# Changing an antibody against TIM50

The target is the FCP1 homology domain of Caenorhabditis elegans TIM50, a mitochondrial inner membrane translocase subunit: YLQPKYTIVIELKNILVHPEWTYKTGYRFLKRPALDYFLDVIGYPNFEVVIYSSESMMTAAPVVDSFDPKQRIMYKLFRDCTKYMNGHHVKDLSKLNRDLSKVIYIDFDAKSGQLNPENMLRVPEWKGNMDDTSLVDLAELLKTI

The starting antibody Fv is: VH: QVQLQESGPGLVKPSETLSLTCTVSGFSVSDYDLHWVRQAPGKGLEWLGVIDPDGDTDYNTPFTSRLTISVDTSKNQFSLKLSSVTAADTAVYYCARWDSPDNVHWGQGTLVTVSS VL: EIVLTQSPDFQSVTPKEKVTITCRASQSVLDILHWYQQKPDQSPKLLIKHADELESGIPSRFSGSGSGTDFTLTINSLEAEDAATYYCQQWYGFPATFGQGTKLEIK

In silico complex, binder last:
């Protein structure tokens, strides 16, 4: 394993998956269209891919394992690795032990990234629309880095 | 903005049918799971049942023989009918839209008294 | 169905005290548990979602913790306006069920 030059840190909820609850299925997550393609494009050796989510490990870890059987995601950080600030679970990129000039944090919520605003690539929130093509566009953008 | 408002008679005689309507705004009744919940005076919240966008219903076990939930898409309303009521059915009745743990909307509630 | 048991059923409290209310589930609900406040003649108001996420507009004296089967709602430095009944609700399974409620009164 050779360490990729850049690290991509991605929130889970409303970026890669979307929660839904129905009385027939209970609580579950929808997968964003093109998720598997996206992970193939940005995965090793192109980037180190890290999930850093405000979701709890108990809820989110099985979801990640389910959509990433090829293990393109190198590390998974959950709620217990965030700082709780004014009702928000804020990401702290200093916990990655990486050169932050080479870390890109992808989220829709600026408050989640407020400790490291210079690292944030802010994207529109995904609310479960299955006609969405944004992960293809994001993969193409990240290739140019 | 999402709003739900219950309406119907405040007094119902024993053995008759309690009938309530929930009028909604800011969304279509055909797009969401829609719930009824009640609260007897001095008691806790009791879930009654749900209707989904496909028109499928599910009712809490004690109510399966007496409860009907239906939707009227032309009026953007959904309703509750509870047959053969007794004094035990006296409660505040709420309609609600529960999309996900993150998105929960309740009506104001309406008191229904079952009395002769 | 998943049964939620709250403790205590009732508590008479002095302003500015710390108050703790517990909710225990009959089986794991992960962290998919909500806390509501209900004042007389009002509909339930969401306070905390996902066990520990404070809803927008709710004072910071409210906090939640727990996962799996054991959950806690805490009010640091109780205010007079916090006199109400508090409910937990799980959204993990079907049906979504409520705890029996905890009534807080001011001494």
């Amino acid at each position: 394993y050779l360490q990729p030059k850049y690290t991509i840190v991605i929130e889970l909820k409303n970026i890669l998956v979307h929660p839904e609850w129905t009385y027939k299925t209970g609580y579950r997550f929808l997968k964003r269209p093109a998720l598997d393609y996206f992970l193939d494009v940005i995965g090793y050796p192109n980037f180190e891919v890290v999930i850093y989510s405000s979701e709890s490990m108990m809820t989110a870890a099985p979801v990640v394992d389910s959509f990433d059987p090829k293990q393109r995601i190198m590390y998974k950080l959950f709620r217990d690795c965030t700082k709780y600030m004014n009702g928000h679970h804020v990401k702290d990129l200093s916990k990655l032990n990486r050169d932050l000039s080479k870390v890109i944090y992808i989220d829709f919520d600026a408050k989640s990234g407020q400790l490291n605003p210079e690292n944030m690539l802010r994207v529109p929130e995904w609310k479960g629309n299955m006609d969405d093509t944004s992960l293809v566009d994001l993969a193409e953008l990240l290739k140019t880095i | 903005q999402v709003q739900l408002q219950e309406s119907g008679p405040g007094l119902v005689k024993p053995s008759e049918t309690l009938s309530l309507t929930c009028t909604v705004s800011g969304f279509s009744v055909s797009d969401y799971d829609l719930h009824w919940v009640r609260q007897a005076p001095g008691k806790g919240l009791e879930w009654l049942g749900v209707i989904d966008p496909d028109g499928d219903t599910d009712y809490n076990t004690p109510f399966t023989s007496r409860l009907t939930i239906s939707v009227d898409t032309s009026k953007n309303q959904f309703s509750l009918k509870l047959s053969s009521v007794t004094a035990a059915d006296t409660a505040v009745y709420y309609c609600a839209r529960w999309d996900s743990p993150d998105n929960v909307h309740w009506g104001q509630g309406t008191l229904v008294t079952v009395s002769s | 169905e998943i049964v939620l048991t709250q403790s205590p059923d009732f508590q008479s409290v002095t302003p500015k005290e710390k108050v703790t209310i517990t909710c225990r589930a009959s089986q794991s609900v992960l962290d998919i548990l909500h806390w509501y406040q209900q004042k007389p003649d009002q509909s339930p108001k969401l306070l905390i979602k996902h066990a520990d996420e404070l809803e927008s507009g709710i004072p910071s004296r409210f906090s939640g913790s727990g996962s799996g089967t054991d959950f806690t709602l805490t009010i640091n430095s109780l205010e007079a306006e916090d006199a109400a009944t508090y409910y937990c609700q799980q959204w993990y399974g079907f049906p979504a069920t409520f705890g029996q409620g905890t009534k807080l009164e001011i001494k």

The target site includes strand residues Trp21, Thr22, Tyr27, Tyr84 and His89, loop residues Lys13, Tyr23, Lys24, Ser56 and Arg79, and helical Met58 and Thr59. Numbering runs sequentially along each chain, without an antibody scheme.

Every structure here is predicted, and every binding outcome is computed from those structures rather than measured. Each design is compared with the parent sequence, the best so far, beginning with an antibody that has no reliable modelled position on the target.

## Heavy-chain aspartate 58 to threonine; light-chain tryptophan 91 to leucine and glycine 93 to serine

These CDR-H2 and CDR-L3 residues have no assignable contacts. Could the changes give the antibody a tighter hold?

Result: No, the predicted hold is looser. Placement remains uncertain, so contacts offer no explanation.

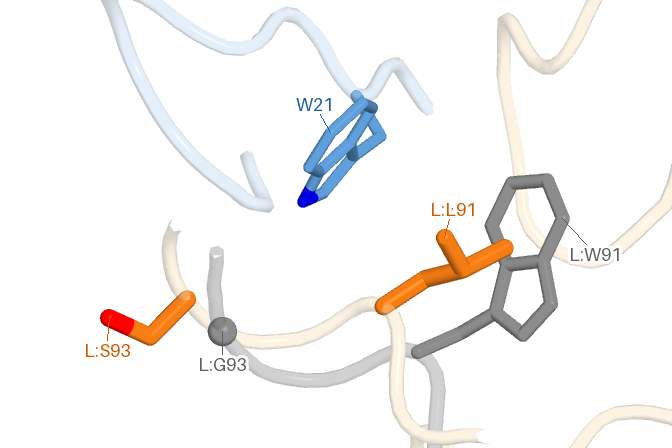
Light-chain tryptophan 91 to leucine and glycine 93 to serine (old side chains gray, new orange), with target Trp21 (blue). Throughout, dashed lines are the polar contacts of just the one model drawn; the text counts only contacts that most of the models share.

## Heavy-chain valine 50 to methionine and aspartate 56 to arginine

Both sit in CDR-H2, with unknown partners. Does binding go up, go down or stay flat?

Result: Down, in the prediction. The antibody still finds no settled position, leaving the cause unclear.

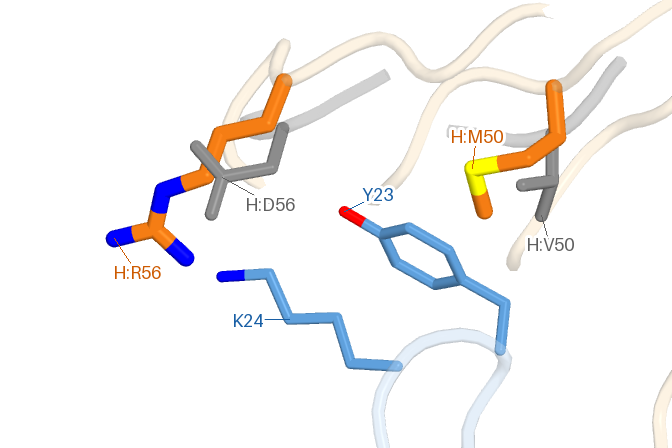
Heavy-chain valine 50 to methionine and aspartate 56 to arginine, with target Tyr23 and Lys24.

## Heavy-chain valine 50 to tyrosine and aspartate 99 to serine; light-chain aspartate 52 to leucine

These residues lie in CDR-H2, CDR-H3 and CDR-L2, without established contacts. How should this design rank against the parent sequence?

Result: Below it in predicted binding, with no dependable structure to show why.

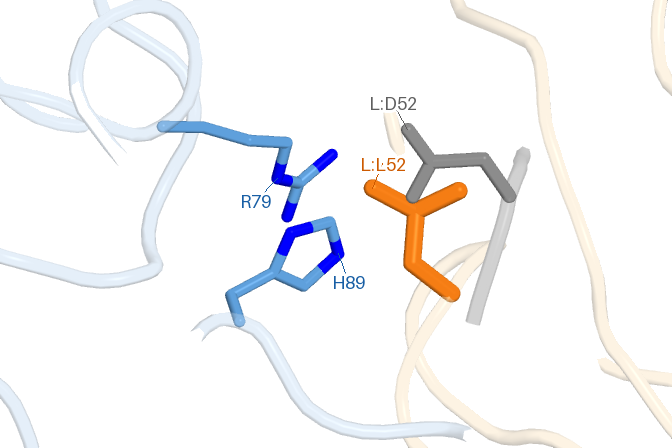
Light-chain aspartate 52 to leucine, with target Arg79 and His89.

## Heavy-chain aspartate 58 to isoleucine and serine 100 to threonine; light-chain histidine 50 to valine

The same three loops change, again with partners unknown. Is recognition compromised?

Result: Yes, predicted recognition suffers, and the complex remains too uncertain to interpret. The starting antibody is still the parent sequence.

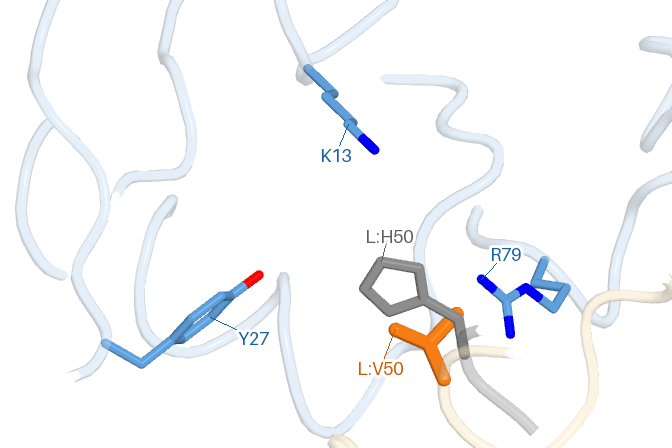
Light-chain histidine 50 to valine, with target Lys13, Tyr27 and Arg79.

## Light-chain glutamate 53 to threonine and phenylalanine 94 to serine

Neither Glu53 in CDR-L2 nor Phe94 in CDR-L3 has defined contacts. What happens to predicted affinity?

Result: Predicted affinity rises sharply, and both changes carry forward. The antibody now takes a definite position. Light-chain Thr53 hydrogen-bonds to target His89, while light-chain Ser94 rests against target Tyr23 and hydrogen-bonds to its backbone. Small hydroxyl side chains may allow a closer approach, though this design cannot divide the credit.

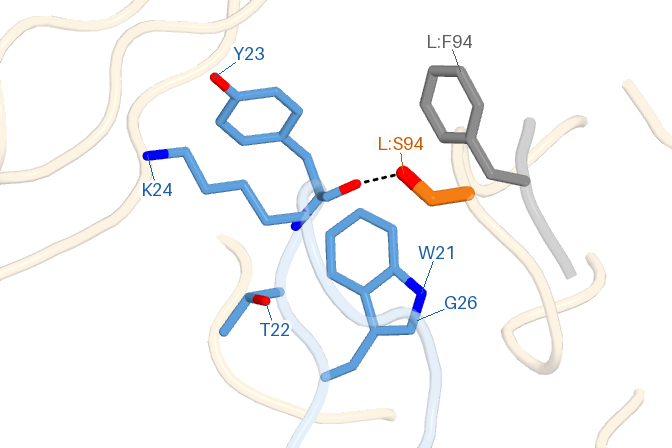
Light-chain phenylalanine 94 to serine, with target Trp21, Thr22 and Tyr23.

## Light-chain aspartate 31 to histidine

Asp31 in CDR-L1 hydrogen-bonds to target Ser56 and Thr59 and forms a salt bridge with Arg79. Could histidine tighten the hold?

Result: No, the predicted hold stays similar, and aspartate remains. Histidine keeps only the Ser56 bond but packs against target Ser56 and Met58, and light-chain His50 gains a backbone hydrogen bond to target Arg79. These gains may offset the losses.

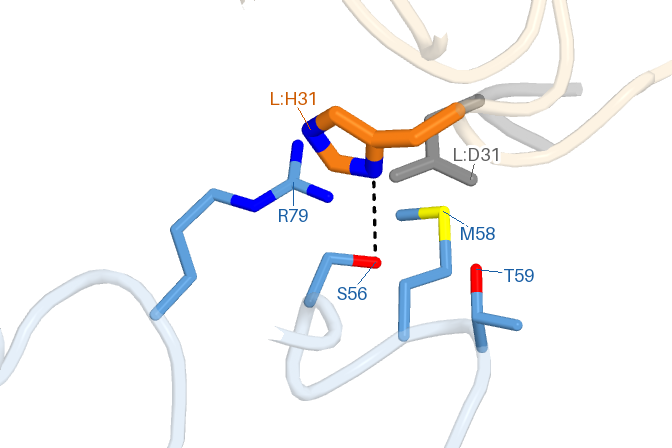
Light-chain aspartate 31 to histidine, with target Ser56, Met58, Thr59 and Arg79.

## Light-chain alanine 96 to proline

Ala96 in CDR-L3 lies against target Trp21. Up, down or flat: how does binding respond?

Result: Predicted binding goes far up, and proline joins the parent sequence. It still touches Trp21, as heavy-chain Trp47 now does. Light-chain Tyr92 gains packing with target Tyr27, and the light-chain His50 backbone bonds to target Arg79, while heavy-chain Asp33, His35 and Val50 lose contacts. Proline restricts the backbone and may hold the loop in a favorable shape.

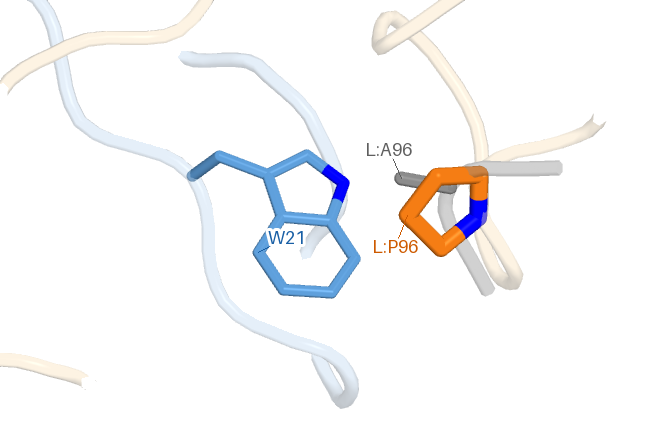
Light-chain alanine 96 to proline, with target Trp21.

## Light-chain isoleucine 32 to threonine

Ile32 in CDR-L1 leans on target Tyr27. Where should this design rank?

Result: Far below the parent sequence in predicted binding. Threonine still touches Tyr27, and light-chain Thr53 adds a hydrogen bond to target Arg79, so contacts alone do not explain the drop. A smaller, polar side chain may cover the ring less well.

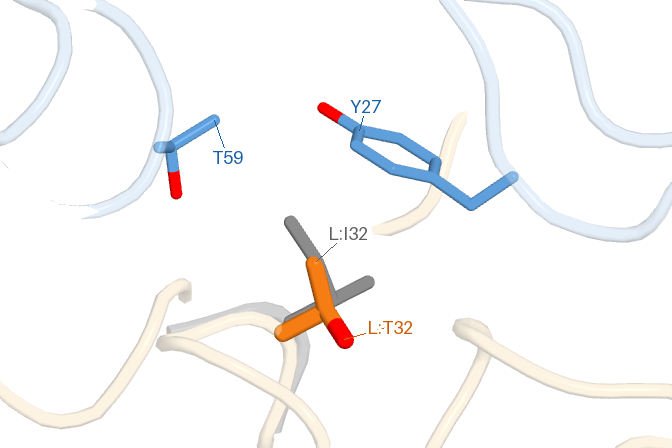
Light-chain isoleucine 32 to threonine, with target Tyr27 and Thr59.

## Heavy-chain histidine 35 to methionine, tryptophan 98 to histidine and aspartate 102 to glutamate

His35 in CDR-H1 grazes target Trp21. In CDR-H3, Trp98 has no consistent partner and Asp102 hardly reaches target Lys13. Do the changes compromise recognition?

Result: No, predicted recognition improves, and all three are kept. Met35 makes no lasting contact, His98 packs against target Trp21, and Glu102 forms a salt bridge with target Lys13. Glutamate's extra reach plausibly helps, but no change is tested alone.

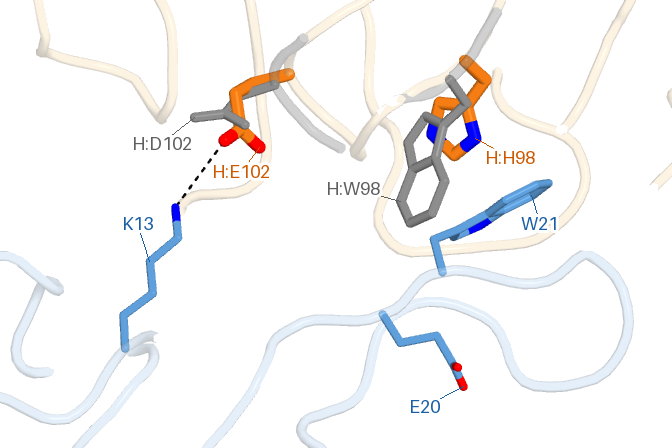
Heavy-chain aspartate 102 to glutamate and tryptophan 98 to histidine, with target Lys13, Glu20 and Trp21.

## Heavy-chain aspartate 58 to valine; light-chain tyrosine 92 to isoleucine and serine 94 to tryptophan

Asp58 touches target Tyr23 and pairs with Lys24's charge. In CDR-L3, Tyr92 meets target Tyr27 through packing and a backbone bond, and Ser94 bonds to the target backbone at Thr22 and Tyr23. How does predicted affinity change?

Result: Predicted affinity falls steeply. The antibody shifts, losing the Lys24 salt bridge, Tyr92's packing and Ser94's bonds, plus links to target Lys13 and Ser56. New heavy-chain contacts with target Trp21 and Tyr23 apparently cannot compensate.

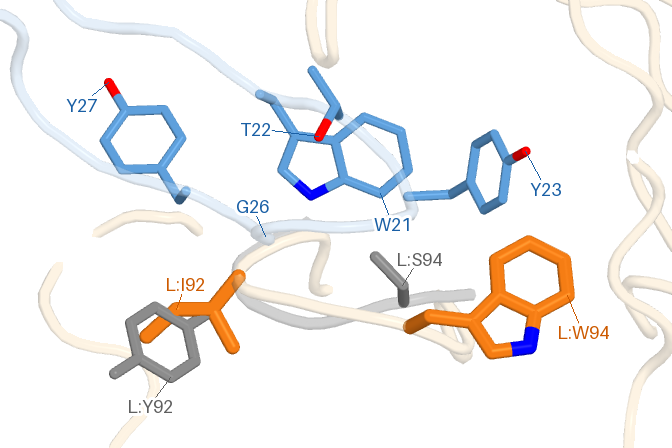
Light-chain serine 94 to tryptophan and tyrosine 92 to isoleucine, with target Thr22, Tyr23 and Tyr27.

## Heavy-chain aspartate 58 to tyrosine; light-chain leucine 30 to valine and threonine 53 to arginine

Asp58 bridges to target Lys24, Leu30 in CDR-L1 touches target Met58, and Thr53 bonds to target His89. Could these changes tighten the hold?

Result: No, the predicted hold is much looser. Tyr58 and Val30 still pack, but the Lys24 bridge and His89 bond disappear. Arg53 gains a salt bridge with target Glu55 and a bond to the Ser54 backbone, yet approaches the target's positive Lys13 and Arg79. Repulsion may contribute.

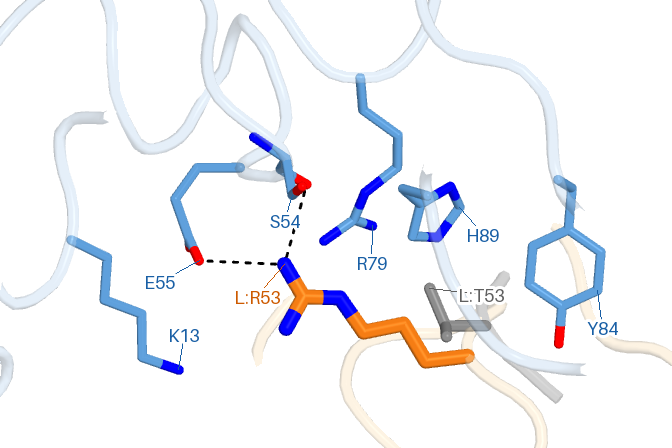
Light-chain threonine 53 to arginine, with target Lys13, Glu55, Arg79 and His89.

## Light-chain aspartate 31 to glutamine and serine 94 to tryptophan

Asp31 engages target Ser56, Thr59 and Arg79, and Ser94 engages target Thr22 and Tyr23. Is binding up, down or flat?

Result: Far down, as modelled, and the antibody loses its defined placement. Both designs carrying Trp94 fare badly, which suggests a problem with bulk, although neither isolates it.

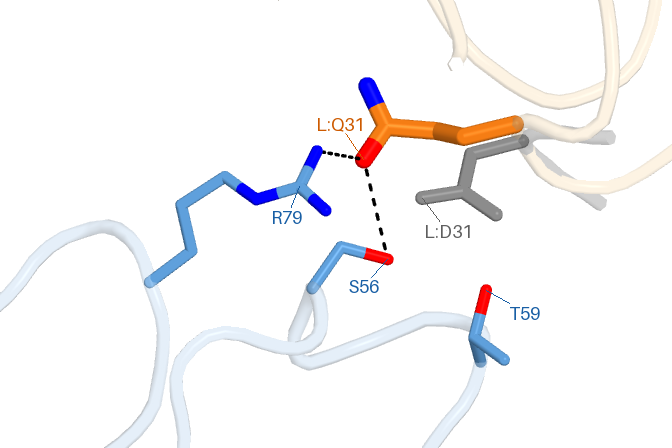
Light-chain aspartate 31 to glutamine, with target Ser56, Thr59 and Arg79.

## Heavy-chain proline 101 to valine; light-chain threonine 53 to tyrosine

Pro101 in CDR-H3 rests on target Tyr27, and Thr53 bonds to target His89. How should this design rank?

Result: Far below the parent sequence in predicted binding. Both positions keep their packing, and Val101 also reaches target Trp21. Despite other heavy-chain gains, light-chain hydrogen bonds to target His89, Arg79, Tyr84 and Thr22 vanish, and light-chain Asp31 nears the like-charged target Glu55. Either tyrosine's bulk or the loss of proline's rigidity could disturb the fit.

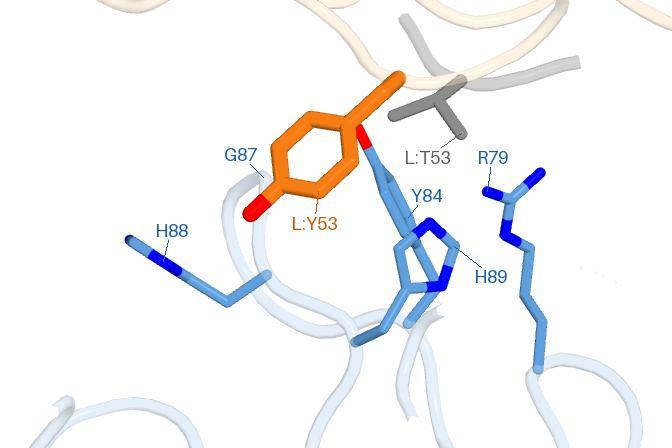
Light-chain threonine 53 to tyrosine, with target Arg79, Tyr84 and His89.

## Light-chain leucine 54 to tryptophan

Leu54 in CDR-L2 touches target Tyr84 and hydrogen-bonds to it through its own backbone. Does tryptophan compromise recognition?

Result: No, predicted recognition is essentially unaffected, and leucine stays. Both contacts persist, probably because the bond needs no particular side chain and either residue can lie against the ring.

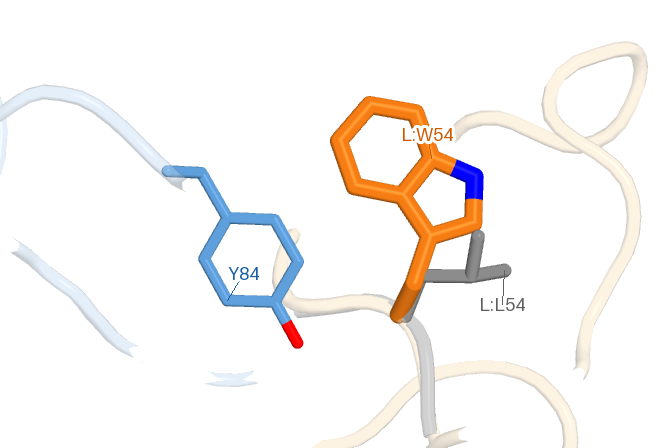
Light-chain leucine 54 to tryptophan, with target Tyr84.

## Light-chain serine 94 to phenylalanine

Ser94 touches target Tyr23 and bonds to the backbone there and at Thr22. What does restoring the starting residue do to predicted affinity?

Result: Predicted affinity falls sharply, and no reliable placement survives. This lone change shows that position 94 matters, probably because phenylalanine lacks serine's hydroxyl and crowds the target backbone.

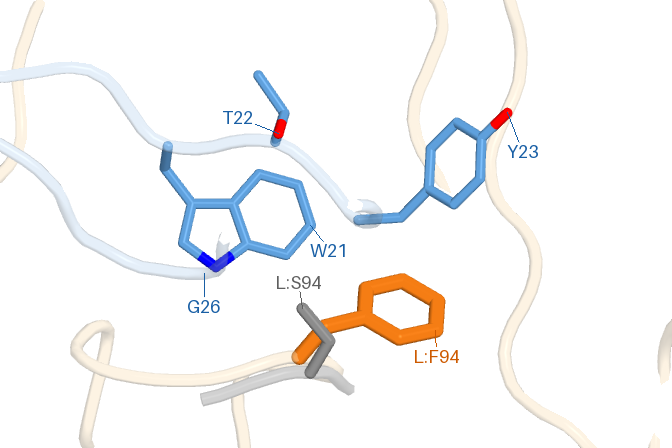
Light-chain serine 94 to phenylalanine, with target Trp21, Thr22 and Tyr23.

## Light-chain tryptophan 91 to phenylalanine and serine 94 to phenylalanine

Trp91 packs against target Trp21, while Ser94 bonds to the adjoining target backbone. Could this pair of changes tighten the hold?

Result: No, the predicted hold is far looser and placement is uncertain. A smaller ring at 91 does not rescue Phe94, and its own effect remains unknown.

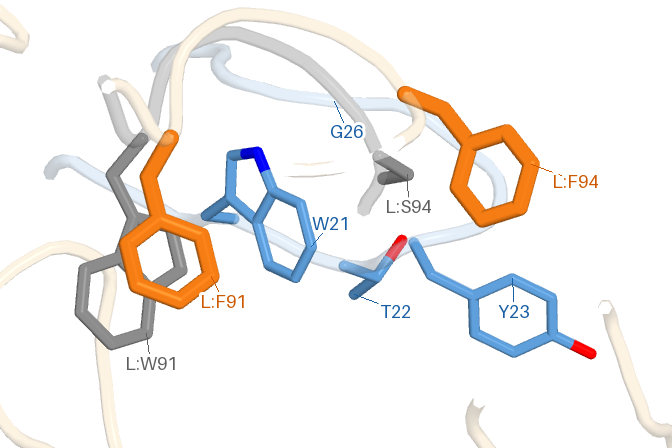
Light-chain tryptophan 91 to phenylalanine and serine 94 to phenylalanine, with target Trp21, Thr22 and Tyr23.

## What the target wants

The best design overall is: VH: QVQLQESGPGLVKPSETLSLTCTVSGFSVSDYDLMWVRQAPGKGLEWLGVIDPDGDTDYNTPFTSRLTISVDTSKNQFSLKLSSVTAADTAVYYCARHDSPENVHWGQGTLVTVSS VL: EIVLTQSPDFQSVTPKEKVTITCRASQSVLDILHWYQQKPDQSPKLLIKHADTLESGIPSRFSGSGSGTDFTLTINSLEAEDAATYYCQQWYGSPPTFGQGTKLEIK

It carries light-chain Thr53, Ser94 and Pro96 and heavy-chain Met35, His98 and Glu102. Its modelled interface is confident, and its predicted binding far exceeds the starting antibody's.

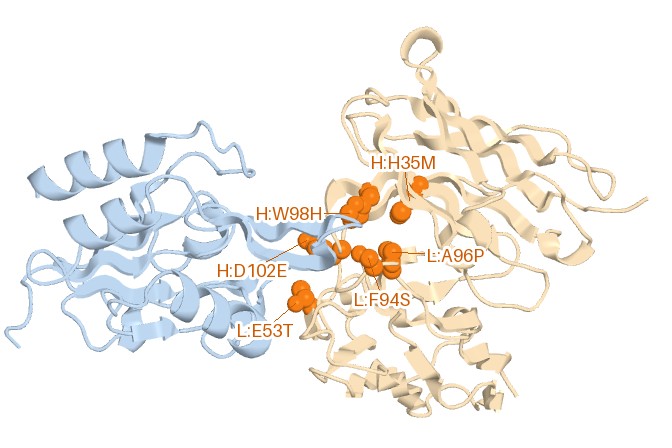
The final complex, with the target pale blue, the antibody pale orange and side chains that differ from the start as orange spheres.

The predictions most clearly favor three light-chain features: a small hydrogen-bonding serine at 94 beside target Thr22 and Tyr23, proline at 96 against target Trp21, and hydrophobic isoleucine at 32 against target Tyr27.

Less directly, combined changes favor a compact hydroxyl side chain at light-chain 53 for target His89, an aromatic ring at light-chain 92 for target Tyr27, histidine at heavy-chain 98 for target Trp21, and acids at heavy-chain 58 and 102 for target Lys24 and Lys13. Light-chain 31 tolerates histidine and 54 tolerates tryptophan, without predicted gain.

On the light chain, the predictions argue against aromatic bulk at 94, threonine at 32 and, more tentatively, large or positive side chains at 53.